# Substitutions in a minibinder against a fungal stress-response A/B barrel protein

The target was a stress-response A/B barrel domain-containing protein from Dikarya, possibly a single domain of it: MTVVHTVLLRFKEDAGADQVKMAIADLLDLKVKCVRADTKQPYMQVTSGGKDNSVEGLRVQQGFQYAFVMEFESTADRDYYAKSDPAHQAYVKTYMPIFEKVIVFDYSKMEF

The starting design was a 78-residue minibinder: GKEPVEVTKEVMEELLENAKKGNYATSFERRKGFAYLVDASGKEYYTDEKNKDNVDFMLLLIFVPMAAEELLKKLKAQ

Backbone model:
């Protein structure tokens, strides 16, 4: 069962532009750095993402600048990413000081 | 309505227990000198933004609950 993990982010206004670029690049690089401990194989894909360019606009004033969409083949893989993966943990600890606003939304594809 | 709850070590334990049951915190925001966390039921939690340990706990809880638990254990040992 494919799990879709969507993250919307806003960085702090005082975060340096180069630091933000690194945070984005390193997040996208997790698809190669995140491996299962037993197989040493990647298990997570970053399947979409980008900077907000919506035209309705109301959310943007108080809201998010970027979206990232990750996919896992199973809930077990998603749980490993969240609970155990050392590359993910290191990413979060490195960049969480510059996060202003975050929302996470997970779902199984086509389950309503 | 819904009044925000100040983060304490006891609240942190409750939030971790909820996460173990699959009831995750899902959003975080820094706003006007405070940090806010929202859980799956829509309940808000807050702390002074300058309280680095509490803010770190909130962000870790969303992304890496195991690391949030490790942080709480360290805070309780102080």
């Amino acid at each position: 069962m494919t799990v879709v993990h969507t993250v919307l982010l806003r960085f702090k206004e005082d975060a340096g532009a180069d630091q933000v670029k690194m945070a984005i690049a390193d997040l996208l690089d997790l698809k190669v750095k995140c491996v299962r401990a037993d197989t040493k194989q990647p298990y997570m894909q970053v399947t979409s993402g980008g900077k907000d360019n919506s035209v309705e606009g109301l959310r943007v004033q108080q809201g998010f600048q970027y979206a990232f969409v990750m996919e896992f083949e199973s809930t077990a893989d998603r749980d490993y990413y969240a609970k155990s993966d050392p590359a993910h943990q290191a990413y979060v600890k490195t960049y969480m000081p510059i996060f202003e606003k975050v929302i996470v939304f997970d779902y199984s594809k086509m389950e309503f | 309505g819904k009044e925000p709850v100040e983060v304490t070590k006891e609240v942190m334990e409750e939030l971790l227990e909820n996460a173990k049951k699959g009831n995750y915190a899902t959003s975080f925001e820094r706003r006007k000198g405070f940090a806010y966390l929202v859980d799956a039921s829509g309940k808000e939690y807050y702390t002074d933004e300058k309280n680095k340990d509490n803010v770190d706990f909130m962000l870790l809880l969303i992304f890496v609950p195991m690391a949030a638990e490790e942080l709480l254990k360290k805070l309780k040992a102080q």

The site combined a target strand, running from E100 to V104, with a neighboring helical surface. The binder's first strand paired with the target strand through backbone hydrogen bonds at T26, F28 and R30. Binder residues D56, L59, L60 and F63, on the second helix, covered a largely nonpolar patch around the target's V92, M96 and F99. The following loop and third helix reached the target's Q89 and K83.

All structures and outcomes here were computed, and none of the estimated effects on binding has been checked by experiment. Each step was built on and compared with the reference, meaning the best design up to that point.

## Step 1: T26S and L60F

Combining T26S in the first strand with L60F in the second helix gave a design expected to be a weaker binder than the start. Serine kept the backbone hydrogen bond to the target's V104, and phenylalanine lay against the target's K93 and M96, as leucine had. Farther along, the binder's A67 lost contact with the target's Q89. These small differences did not reveal which substitution was responsible.

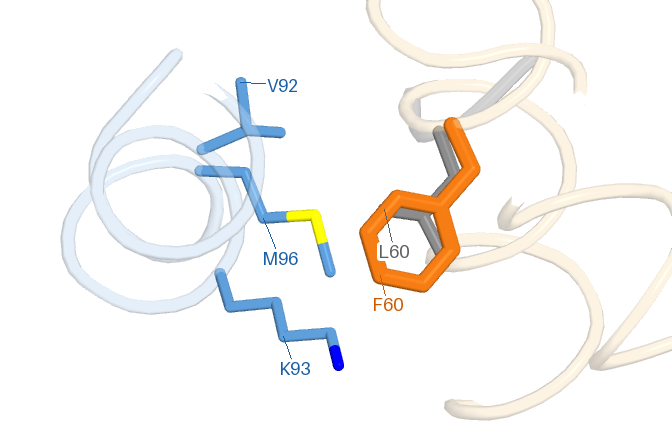
L60F beside target V92, K93 and M96, with the old side chain in gray, the new one in orange and the target's residues in blue. Each close-up shows one of several predicted models, with close polar atoms joined by dashes; only those that persist from model to model count as bonds in the text.

## Step 2: L60I

L60I on its own was inferior by the score. Leucine had touched both K93 and M96 of the target, whereas isoleucine met only M96. The two are equally large, but isoleucine branches closer to the backbone, a shape that may have fitted this surface less well.

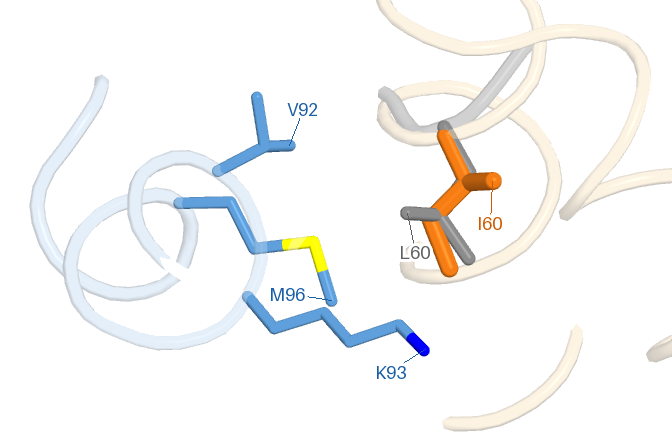
L60I with target residues V92, K93 and M96.

## Step 3: F28V

With F28V, in the first strand, the design was expected to be a much weaker binder. The backbone hydrogen bond to the target's V102 survived, but the phenylalanine's contact with the target's E100 disappeared. Valine generally suits a strand, so the likelier problem was the loss of the ring's broad surface.

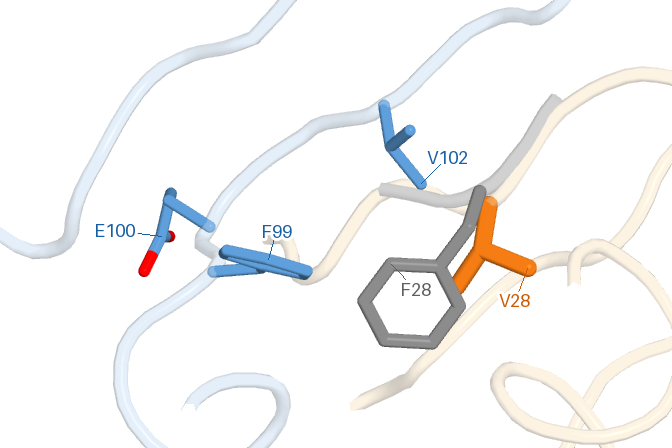
F28V near the target's F99, E100 and V102.

## Step 4: S27N and D56V

The pair S27N and D56V proved far inferior by the score. In the reference, S27 on the first strand had rested against the target's I103, and D56 on the second helix against its M96. The variant could not be placed reliably on the target, leaving no new contacts to interpret and no way to separate the two substitutions.

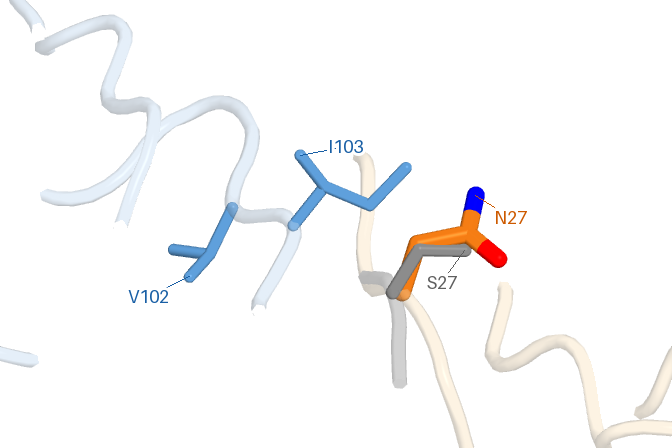
S27N alongside target V102 and I103.

## Step 5: F28L

F28L was also expected to make a much weaker binder. Like valine, leucine preserved the backbone bond to the target's V102 and lost the contact with E100. A new contact between the binder's F63 and the target's V104 did not compensate. Together, the two variants suggested that position 28 needed the size or flat shape of the ring, beyond simply being hydrophobic.

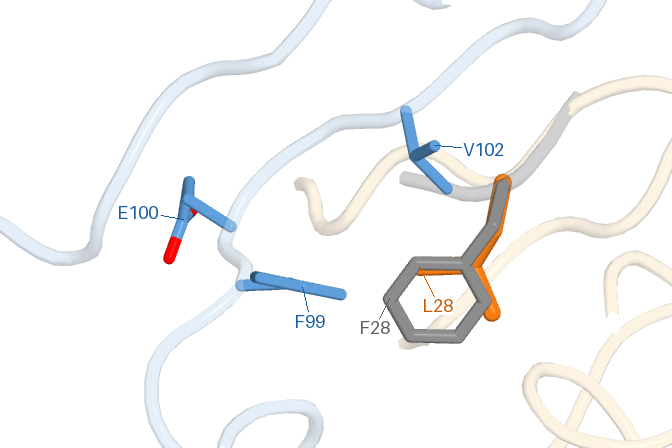
F28L with F99, E100 and V102 of the target.

## Step 6: E29P

Introducing E29P into the first strand left the design far inferior by the score. Glutamate had lain along the target's K101 and formed a salt bridge with it, while the proline variant had no dependable modeled position. Proline removes both the charge and the backbone NH, and it tends to distort strands, so the loss could not be assigned to the salt bridge alone.

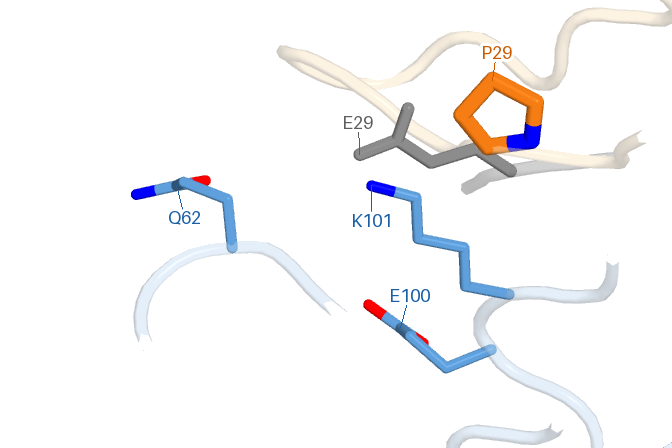
E29P laid onto the earlier design's pose, with target Q62, E100 and K101.

## Step 7: V64T and P65L

V64T in the loop, together with P65L at the start of the third helix, produced a design expected to be a stronger binder, and it became the reference. Threonine retained valine's contacts with the target's Q89 and V92 and added a backbone hydrogen bond to its A82. Proline had only grazed A82, but L65 made backbone hydrogen bonds to A82 and K83 and leaned against K83.

The binder's M66 exchanged its side-chain contact with K83 for a backbone bond. Binder F63 also reached the target's H88, and binder R30 bonded to the backbone of its M96. Replacing proline plausibly freed an NH and let the helix end settle onto the target, although neither substitution was tested alone.

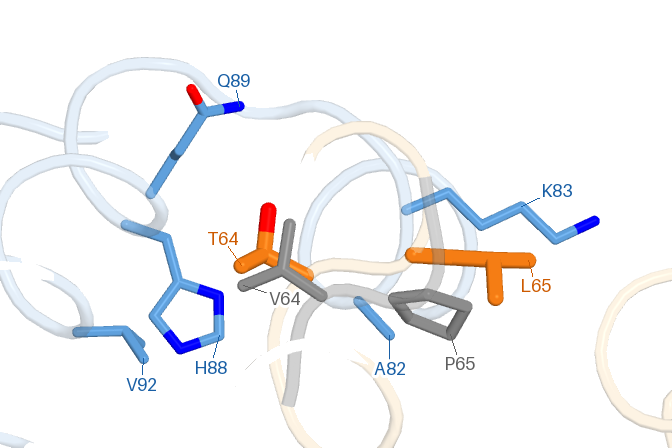
V64T and P65L among target residues A82, K83, H88, Q89 and V92.

## Step 8: F28A and L60R

Against the new reference, F28A with L60R was far inferior by the score. F28 had contacted the target's E100, and L60 its K93 and M96, but the variant's placement was too uncertain to assign contacts. Removing the ring and putting a positive charge near K93 were both plausible liabilities, and their effects could not be separated.

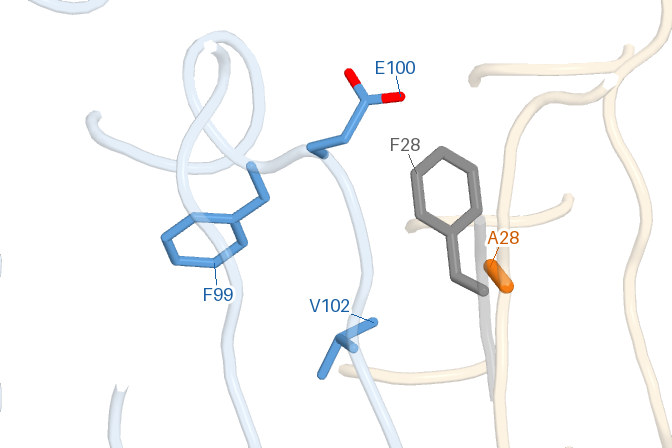
F28A beside target F99, E100 and V102.

## Step 9: M66E

M66E, in the third helix, was superior by the score and was carried forward with V64T and P65L. Methionine had made a backbone bond to the target's K83 and touched S84. Glutamate kept both interactions, added a hydrogen bond to S84 and lay against K83 as well. The binder's F63 also gained contact with the target's V7. A hydrogen-bonding side chain appeared to suit this polar spot, and no salt bridge with K83 was seen.

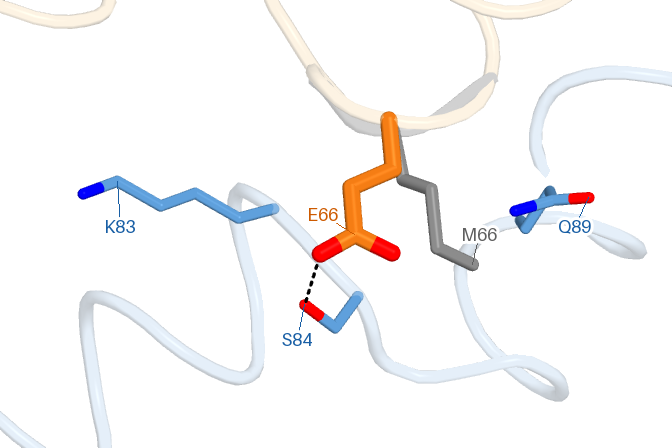
M66E with the target's K83, S84 and Q89.

## Step 10: F63M

The F63M variant was expected to be a weaker binder. At the end of the second helix, phenylalanine had nestled among the target's V7, H88, V92, F99 and V102. Methionine kept the backbone-mediated hydrogen bond to H88, but its side chain met only V92 and F99. The binder's T64 also lost its backbone bond to the target's A82. The slimmer side chain probably left this largely hydrophobic pocket underfilled.

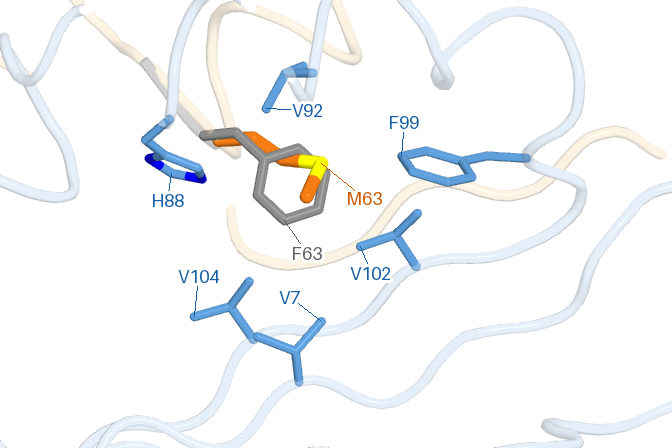
F63M amid target V7, H88, V92, F99, V102 and V104.

## Step 11: T26W and D56M

Together, T26W and D56M were expected to yield a much weaker binder. Tryptophan kept the backbone bond to the target's V104 and touched I103, while the binder's S27 lost its own contact with I103. Methionine met the target's M96, as aspartate had, and binder F63 no longer reached target V7. The bulky tryptophan may have disturbed the strand's fit, but D56M could also have contributed.

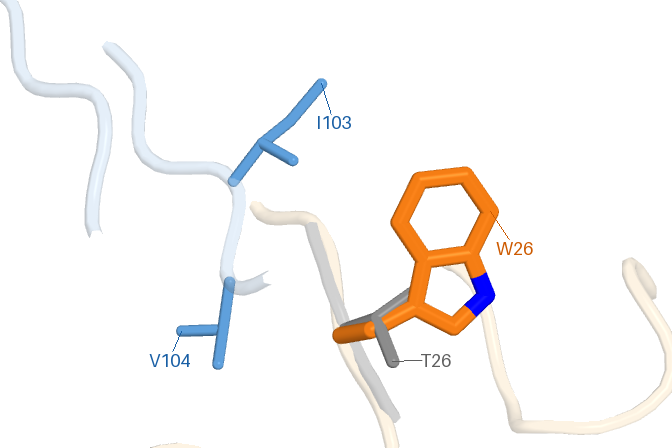
T26W next to target I103 and V104.

## Step 12: F34K

F34K, in the binder's second strand, was about level by the score, so the reference was retained. Neither side chain made a persistent contact with the target, which probably explained the tolerance. The backbone bond between binder T64 and target A82 disappeared here too, suggesting that its loss alone cost little.

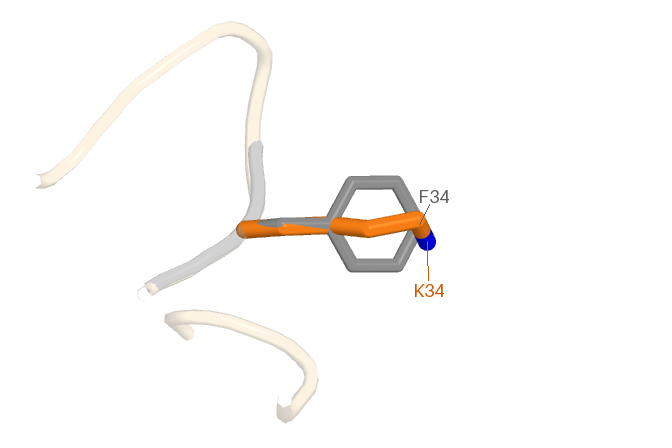
F34K, with no target residue close enough to be drawn.

## Step 13: L65P and E66G

Restoring proline through L65P while adding E66G made the design far inferior by the score. P65 touched the target's A82 but lacked leucine's backbone bond to it and contact with K83. G66 only brushed K83, giving up glutamate's hydrogen bonds to K83 and S84.

Binder F63 lost its bond to target H88, and T64 bonded to the A82 backbone through its side chain instead of its main chain. Binder L59 gained contact with target F99. Proline's missing NH and glycine's flexibility could each have unsettled this helix end.

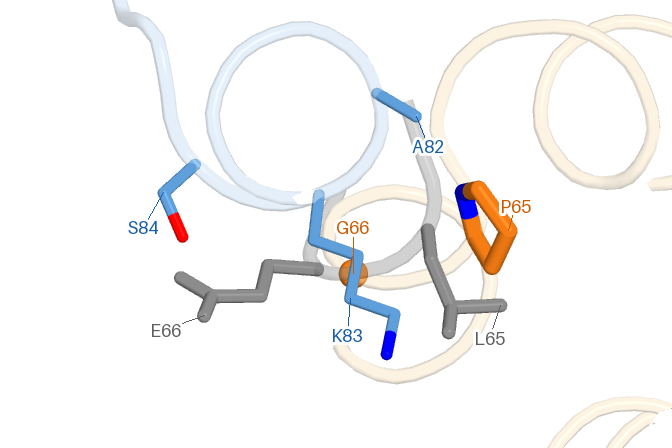
E66G and L65P with target A82, K83 and S84.

## Step 14: E66N

With E66N, the design was expected to be a comparable binder, and glutamate stayed in the reference. Asparagine kept the backbone bond and contact with the target's K83, along with the hydrogen bond to S84. It added a side-chain bond to the K83 backbone but no longer lay against S84, and the bond from binder T64 to target A82 lapsed. Hydrogen bonding therefore seemed more important than negative charge at position 66.

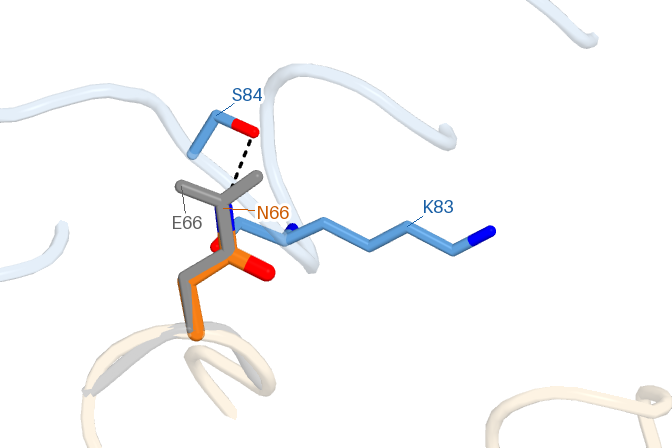
E66N beside the target's K83 and S84.

## Step 15: L65N

By the score, L65N was far inferior to the reference. Asparagine preserved the backbone bond to the target's A82 but lost leucine's contact with K83. Binder F63 lost touch with target V7, while binder L59 gained contact with target F99 and binder T64 a hydrogen bond to target Q89. A free NH at position 65 was apparently insufficient. Leucine probably also helped by covering the lysine's nonpolar stem or by favoring the helix.

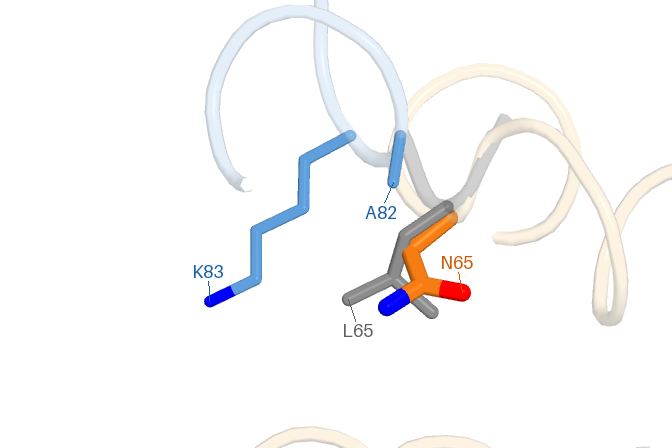
L65N near target A82 and K83.

## Step 16: R30E and T64N

The design carrying R30E and T64N was expected to be a much weaker binder. Arginine had sat close to the like-charged target residue K12, yet it touched K12 and E100 and hydrogen-bonded to the backbones of M96 and F99. Glutamate formed a salt bridge with K12, but of arginine's interactions it kept only the backbone bond to E100.

N64 hydrogen-bonded to the target's Q89 and D85 backbone and still touched Q89, but lost the V92 contact and A82 bond. The new polar interactions did not offset these losses, and either substitution could have dominated.

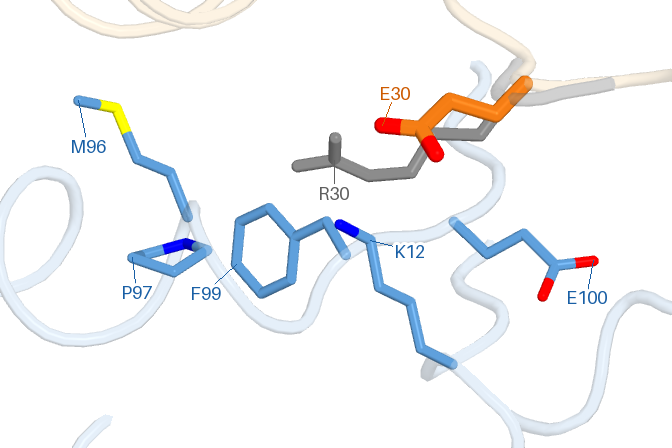
R30E with target K12, M96, P97, F99 and E100.

## The final design

The best design overall came from step 9 and carried V64T, P65L and M66E: GKEPVEVTKEVMEELLENAKKGNYATSFERRKGFAYLVDASGKEYYTDEKNKDNVDFMLLLIFTLEAAEELLKKLKAQ

It was far superior to the start by the score, and its interface was predicted with confidence. The strand pairing remained, the beginning of the third helix was hydrogen-bonded to the target's A82, K83 and S84, and the binder's Y24 also touched K83.

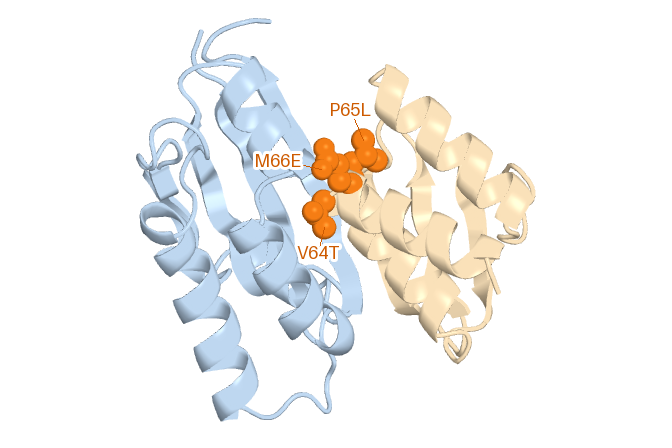
The final complex, with the target in pale blue, the binder in pale orange and the side chains that differ from the start as orange spheres.

## What the predictions favored at this site

The predictions favored a binder strand paired with the target's E100, V102 and V104, with phenylalanine at binder position 28. The best design also kept E29 opposite target K101 and R30 reaching the target backbone at M96 and F99, although those specific interactions were never isolated. On the second helix, phenylalanine at 63 best filled the pocket around target V92, F99 and V102, and leucine at 60 was preferred against target K93 and M96.

At the target's A82 to S84 segment, the predictions favored available backbone NH groups, threonine at binder position 64 together with leucine at 65, and a hydrogen-bonding glutamate or asparagine at 66. They disfavored aliphatic replacements for F28, proline at 29, isoleucine at 60, methionine at 63, asparagine at 65, and proline with glycine at 65 and 66.